The target was proteasome assembly chaperone 3 from Giardia intestinalis.

Target sequence: MNVPQTIGSDQSTAERKLGITTIKTSIGELYIQQHMDSALVTISETGKISHVIRVTSVGSQAETTILFGDRCETDFRLLAREFWRKLGCEVILCLGVRKRTYPELKRILNL

Starting antibody Fv, numbered sequentially along each chain (H: heavy, L: light, target residues unprefixed): VH: QVQLQESGPGLVKPSQTLSLTCSFSGFSLDTILIDLGWIRQPSGKGLEWLAYIYWDDKKLYNPSLKSRLTISKDTSKNQVSLKITSVTAADTAVYFCAREGLFDLYYWGQGTLVTVSS VL: DIQMTQSTSSLSASVGDRVTITCRASQRIDNDLAWYQQKPGKAVKLLIYYAKYLESGVPSRFSGSGSGTDYTLTISSLQQEDFATYFCQQGFSYPPTFGQGTKLEIK

A model of the two together, with the target as the first chain:
Amino acid sequence: MNVPQTIGSDQSTAERKLGITTIKTSIGELYIQQHMDSALVTISETGKISHVIRVTSVGSQAETTILFGDRCETDFRLLAREFWRKLGCEVILCLGVRKRTYPELKRILNL
Amino acid sequence: QVQLQESGPGLVKPSQTLSLTCSFSGFSLDTILIDLGWIRQPSGKGLEWLAYIYWDDKKLYNPSLKSRLTISKDTSKNQVSLKITSVTAADTAVYFCAREGLFDLYYWGQGTLVTVSS
Amino acid sequence: DIQMTQSTSSLSASVGDRVTITCRASQRIDNDLAWYQQKPGKAVKLLIYYAKYLESGVPSRFSGSGSGTDYTLTISSLQQEDFATYFCQQGFSYPPTFGQGTKLEIK
């Protein structure tokens, strides 16, 4: 069971819009593609992707897996976990951004 | 400036329903990725998370209290509400609302004391 | 549930002192730990997120460190306005849980 969705037992997937939400940021457009139980989040400065990160719930915890890119990357892992926490579902984060610390990413993506 | 203000009944009798409202300014609940929650603190005790409502109206409840909790929002009034049914003395606490958005600061209200007493 | 333990409930110190407040999780929490400041009659304020990052607007005398299960909040030079209760909170596992608090008192 996904932790954010199973705590509180609210299954409000019918309230999500099918489609793409686009948020303008200082480094490019952030695309959030929402589905019933998952979201695909994409941002790229150049149109290329350097990391693909999946966040899933295992019991009441998040499990973060780098599917493509530098497996030692930590700041992008934190970014992926924050999308999981805020969207309340499993997340695949596709990133094509220059290296930045997590506080820098937080400031730039100021959502 | 983001501001959150809790309001509640102050005193509630056992077995009644406790209703709380969080009013806020400096943002709209329709803003993407802004989520709100309720936390309580019994006197001299730690903080306990109660419920969360996401920007897309998805809801999470603390499993130990789930059957008694209802969270809802009214975006036209910039308000989020929490109801707790069948209250007992164990529900006496200061109740806080708090806001979390994507990478936003946690903003907490000042809290409102609710006493459950016969 | 992940239990958060702040072994010290009250700590006395003088203005100018370096103060360290500790927090222990009952299991590893991957640095998903926040520190909050609570003063009576005031809104709770976030100080530190992800164990070590300083929240915007928080004075640089505050810092956080730790990993695994053991985390600390440090105030490098205590000021009069730092008299408050400090809580840690894990966000690694649902439900999010809090330490019982450490009250910092000025001698």

All structures and effects on binding were computed, and none was measured by experiment.

The first trial made L:Phe92Gly, and the variant's predicted grip on the target was no tighter or looser than before. The phenyl ring had rested against Gln61, whereas glycine only grazed that loop and Arg81. The pose shifted, the backbone of L:Arg28 gained a hydrogen bond to Gln61, and H:Leu33 and H:Trp55 came away from Leu87. The ring appeared dispensable, and the starting design remained the running best.

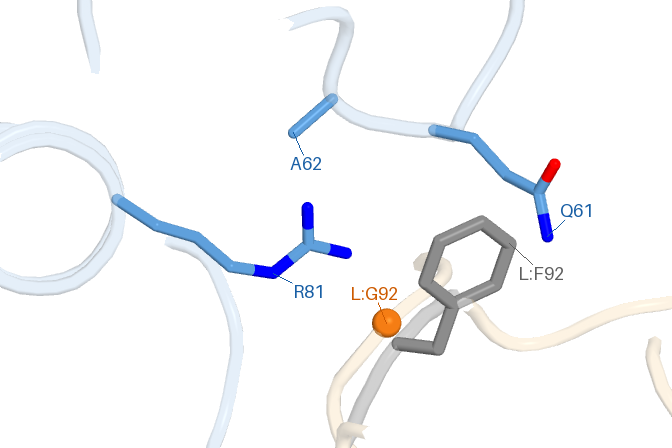
L:Phe92Gly, with the old residue in gray, the new one in orange, and target Gln61, Ala62 and Arg81 in blue. Each close-up shows one of several predicted models, with close polar atoms joined by dashes; the discussion ignores those that don't recur across predictions.

Together, H:Asp35Ala and L:Asn31Asp were predicted to leave binding as it was. H:Asp35 had only brushed Lys86, alanine had no steady partner, and the light-chain position engaged the target in neither form. Charges with so little contact probably contributed little.

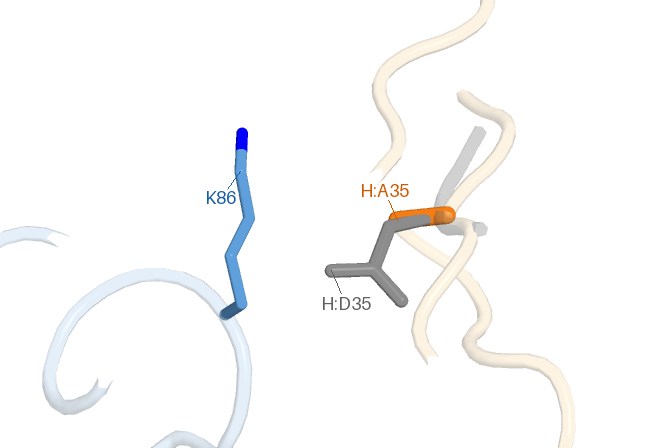
H:Asp35Ala beside target Lys86.

For H:Leu60Gly, the computed binding was unchanged relative to the running best. Leucine had lain against Pro4 and Gln5, and glycine gave up that packing, while H:Glu100 picked up Met1. This suggested that contacts with the target's N-terminus were readily exchanged.

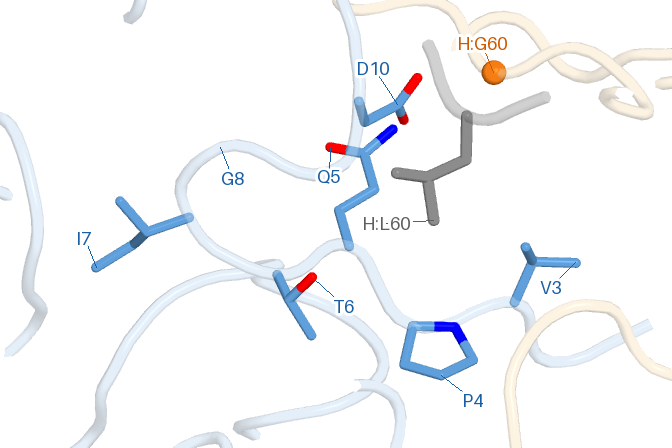
H:Leu60Gly with the target stretch from Val3 to Gly8.

The variant carrying H:Tyr54Ile, H:Leu102His and L:Phe92Met had a modelled grip about as tight as before. Isoleucine lost the tyrosine's packing against Lys86, and the more polar histidine only skimmed Leu111, where leucine had nestled against it and Phe83. In the shifted pose, L:Met92 kept the Gln61 contact and hydrogen-bonded to Arg81 through its backbone, which may have offset the losses.

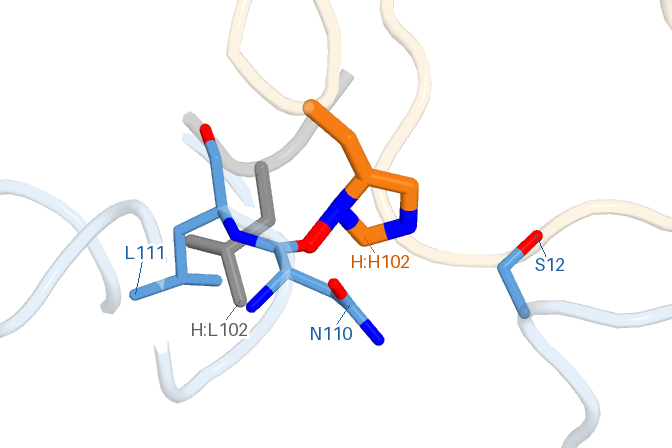
H:Leu102His near target Ser12, Asn110 and Leu111, with the old binder superimposed on the new pose.

The expected effect of H:Asp56Asn, H:Lys59Leu and L:Phe92Tyr was to leave binding where it stood. Neutral asparagine gave up the salt bridge to Arg16, and H:Leu59, like the lysine, had no stable target contact. L:Tyr92 stayed against Gln61 as the pose moved, and its backbone and that of L:Gly91 formed hydrogen bonds to Arg81. The salt bridge was presumably either minor or compensated.

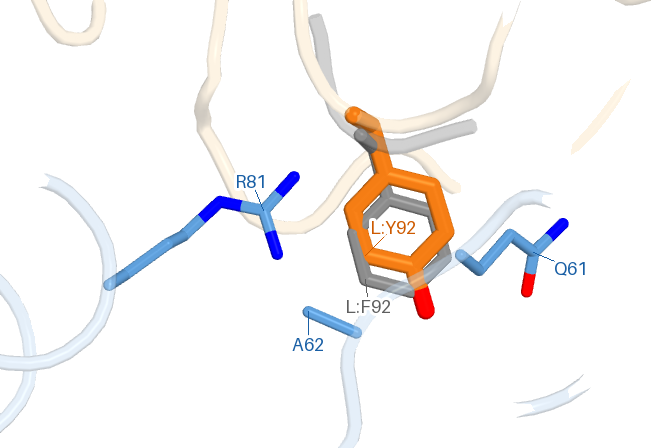
L:Phe92Tyr with target Gln61, Ala62 and Arg81.

With H:Leu102Tyr, L:Tyr94Ile and L:Pro95Trp, predicted binding matched the running best. The pose changed, and H:Tyr102 lay against Leu109, Asn110 and Leu111, leaving the leucine's former partner Phe83 to H:Phe103. L:Ile94 leaned on Ser60 and retained the main-chain hydrogen bond to it, while L:Trp95, like the proline, found no lasting contact. The hydrophobic surface was apparently covered differently but no better.

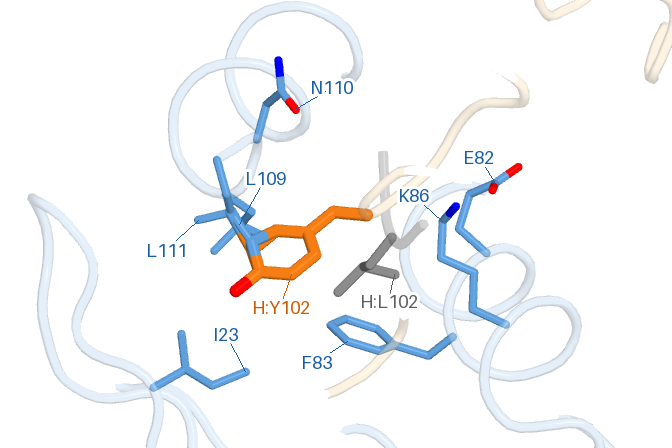
H:Leu102Tyr among target Phe83, Leu109, Asn110 and Leu111.

The H:Lys59Tyr variant was predicted to hold the target neither more nor less firmly. Lysine had made no steady contact, and tyrosine only just reached Ile7, probably burying too little of its ring to matter. Elsewhere, a hydrogen bond to Arg81 appeared and those to Lys86 and Gly88 were lost.

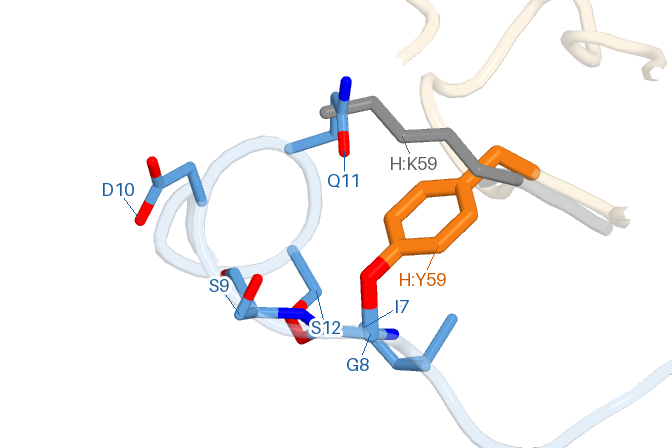
H:Lys59Tyr alongside the target segment from Ile7 to Ser12.

Combining H:Trp55Tyr, H:Leu60Ser and H:Glu100Gln left computed binding as it was. Tyrosine kept the tryptophan's contact with Leu87, reached Lys86 and hydrogen-bonded to Gln34. Serine lost the packing against Pro4 and Gln5. Glutamine settled against Asn2, removing the salt bridge to Lys86 but also a likely repulsion from Glu82, effects that may have cancelled.

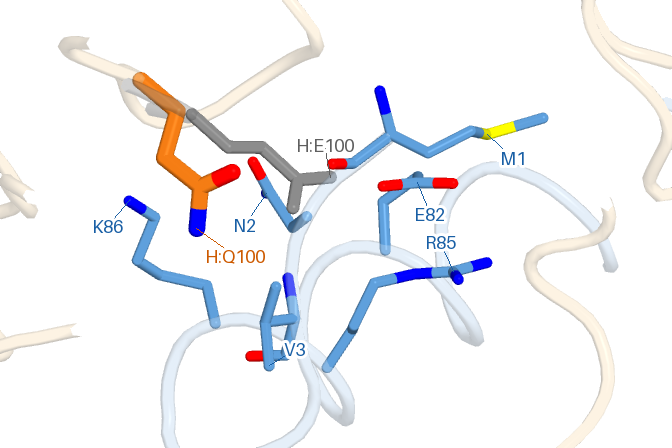
H:Glu100Gln with target Asn2, Glu82, Arg85 and Lys86.

For H:Leu60Ile, the prediction was no change from the running best. The pose shifted, and the β-branched isomer did not reproduce leucine's contacts with Pro4 and Gln5. As with glycine and serine here, their loss carried no evident cost.

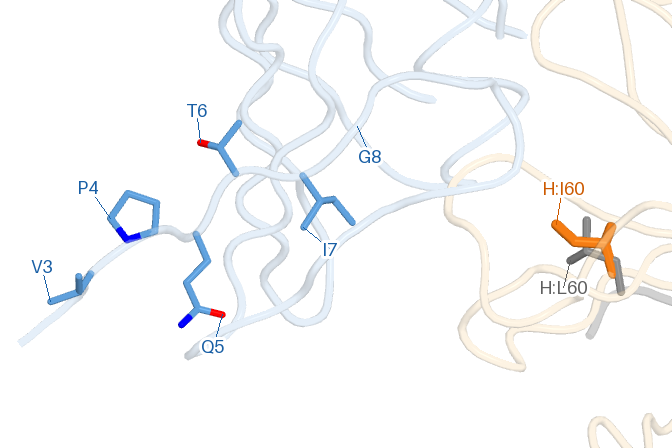
H:Leu60Ile with target residues Val3 through Gly8.

The H:Gly101Glu, H:Phe103Trp and H:Tyr106Gln variant had much the same modelled grip as before. In an altered pose, glutamate lost the glycine's backbone hydrogen bond to Lys86, and glutamine lost the tyrosine's glancing contact with it. Tryptophan retained Glu82 and Tyr102 but not Leu79, Lys106 or Leu109. The contacts did not explain why these losses were tolerated.

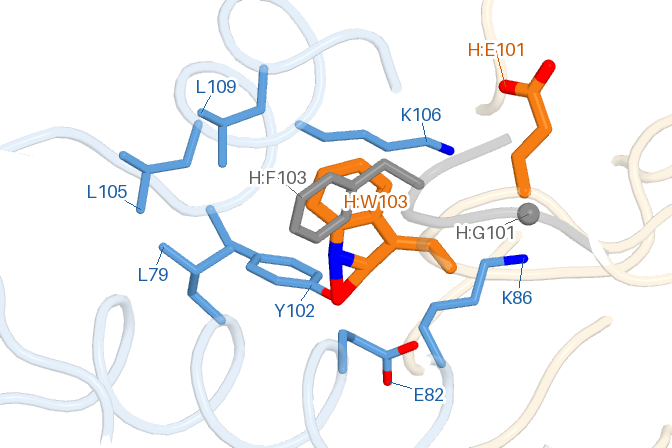
H:Phe103Trp and H:Gly101Glu with target Leu79, Glu82, Lys86, Tyr102 and Lys106.

Introducing L:Ser93Leu and L:Tyr94Trp was expected neither to strengthen nor to weaken binding. The original residues had hydrogen-bonded to Ser60. After the pose moved, leucine merely skirted that loop and tryptophan rested on Val3. New contacts from L:Tyr53 to Leu78 and from the L:Phe92 backbone to Gln61 may have made up the difference. The starting design was still the running best.

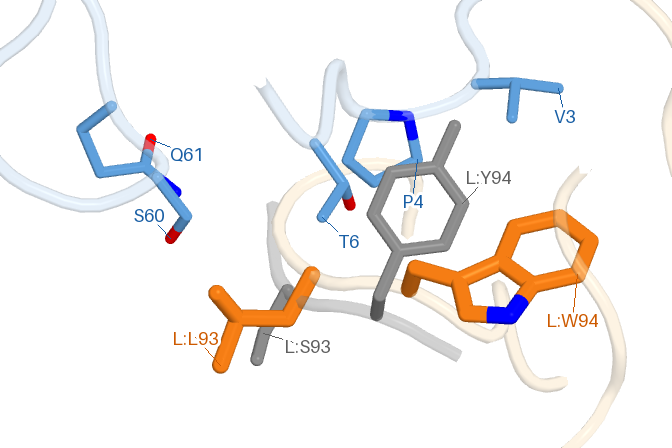
L:Tyr94Trp and L:Ser93Leu near target Val3, Pro4, Ser60 and Gln61, with the old binder superimposed on the new pose.

With H:Leu33Phe, H:Trp55Phe and H:Asp104Pro, predicted binding improved relative to the running best. H:Phe33 kept the leucine's contacts with Ile32, Leu87 and Leu111 and extended to Phe83 and Lys86, suggesting that the ring filled this largely hydrophobic patch more completely. H:Phe55 left Leu87 and only brushed Lys86. H:Asp104 had lightly touched Lys106, Asn110 and Leu111, whereas proline, which may have stiffened CDR-H3, lay at the edge of Glu82 and Tyr102. The pose shifted, L:Asp30 gained a salt bridge to Arg81, and L:Tyr94 lost its bond to Ser60. No mutation could be credited alone, and all three were carried forward.

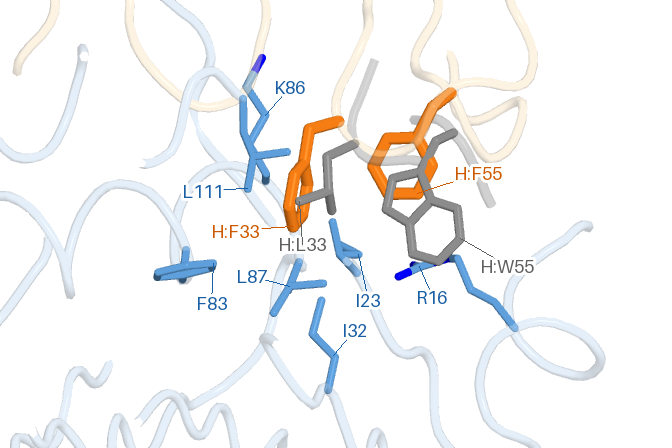
H:Leu33Phe and H:Trp55Phe with target Ile32, Phe83, Lys86, Leu87 and Leu111.

On that background, H:Tyr54Arg gave a tighter predicted grip. Tyrosine had been resting against Asn2, whereas arginine hydrogen-bonded to the backbone of Lys86. Its long side chain and guanidinium group plausibly suited a main-chain carbonyl, to which the isoleucine tried earlier offered no side-chain donor. The gain came despite the loss of the salt bridge from H:Glu100 to Lys86, and this variant became the running best.

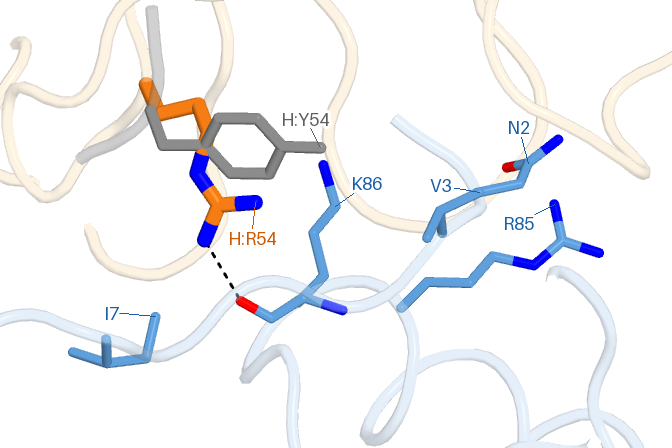
H:Tyr54Arg with target Asn2, Arg85 and Lys86.

The computed effect of H:Asp30Pro was to leave binding as it stood. Neither residue made sustained contact with the target, consistent with a peripheral position in CDR-H1, although the L:Gly91 backbone lost its hydrogen bond to Arg85. The mutation was not kept.

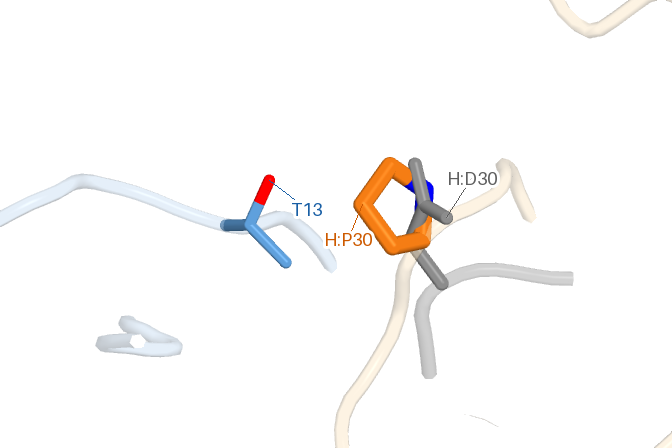
H:Asp30Pro with target Thr13.

For H:Lys58Leu with L:Asp32Gln, modelled binding was level with the running best. Leucine lost the lysine's contact with Gln5. Glutamine replaced the salt bridges to Arg81 and Arg85 with hydrogen bonding and packing to Arg81, and removed a negative charge near Glu82. As the pose shifted, H:Glu100 regained Lys86, but CDR-H3 lost backbone hydrogen bonds to Lys86 and Leu111. The exchanges seemed to balance, and neither mutation was retained.

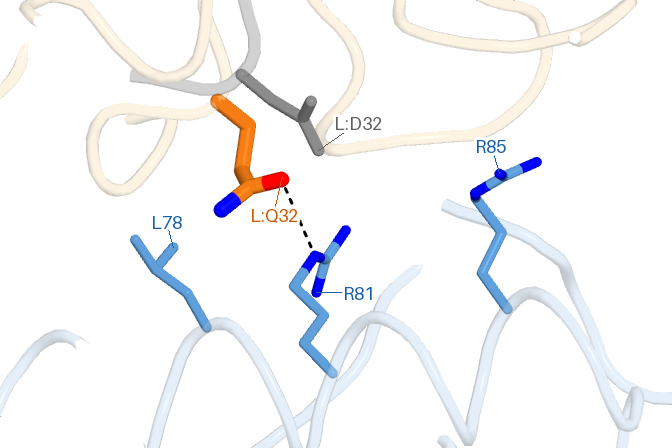
L:Asp32Gln with target Leu78, Arg81 and Arg85.

The L:Gly91Leu and L:Tyr94Ser variant was predicted to grip the target more tightly than before. Leucine only grazed Arg85, to which the glycine backbone had hydrogen-bonded, and serine gave up the tyrosine's contact with Met1. Elsewhere, H:Tyr107 gained a hydrogen bond to Lys106 and L:Tyr53 lost its bond to Asp75. These contacts did not readily explain the improvement, which may have been indirect. Both mutations were kept.

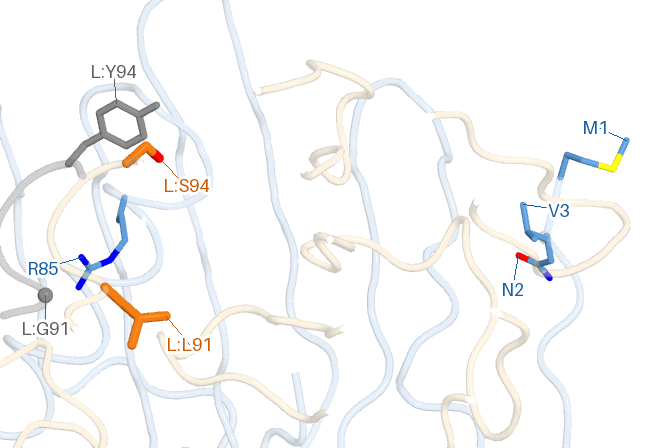
L:Tyr94Ser and L:Gly91Leu with target Met1, Asn2, Val3 and Arg85.

The best design overall combined H:Leu33Phe, H:Tyr54Arg, H:Trp55Phe, H:Asp104Pro, L:Gly91Leu and L:Tyr94Ser, and was predicted to bind far better than the starting design.

Final sequence: VH: QVQLQESGPGLVKPSQTLSLTCSFSGFSLDTIFIDLGWIRQPSGKGLEWLAYIRFDDKKLYNPSLKSRLTISKDTSKNQVSLKITSVTAADTAVYFCAREGLFPLYYWGQGTLVTVSS VL: DIQMTQSTSSLSASVGDRVTITCRASQRIDNDLAWYQQKPGKAVKLLIYYAKYLESGVPSRFSGSGSGTDYTLTISSLQQEDFATYFCQQLFSSPPTFGQGTKLEIK

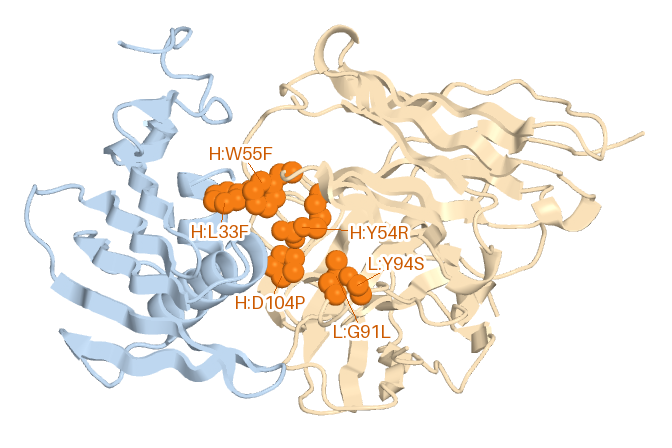
The final complex, with the target in pale blue, the binder in pale orange and side chains that differ from the start as orange spheres.

The predictions favored a binder that covered the target's helical surface with aromatic and aliphatic side chains. H:Phe33 occupied the patch formed by Ile32, Phe83, Leu87 and Leu111, and H:Leu102 shared Phe83 and Leu111. H:Phe103 spanned Leu79, Tyr102 and Lys106, H:Pro104 lay against Glu82 and Arg85, and L:Tyr49, L:Tyr50 and L:Tyr53 clustered around Tyr102.

Around this core, the favored design supplied polar partners for the target's basic residues. H:Asp35 paired with Lys86, L:Asp32 with Arg81, and L:Glu55 and H:Tyr107 with Lys106, although the two aspartates had each been replaced in combined trials without a net predicted cost. Lys86 also hydrogen-bonded to the H:Gly101 backbone and, through its own backbone, to H:Arg54. A long hydrogen-bond donor at that last position was the only improvement isolated by a single mutation.

No trial plainly weakened predicted binding, so the changes to avoid were those that brought no gain. These included larger or more polar rings in place of H:Leu102 and H:Phe103, tested only in combinations, and substitutions at the peripheral H:Asp30, H:Lys59 and H:Leu60. The predictions also gave little reason to pursue the target's N-terminus or Ser60, since the best design relied on neither.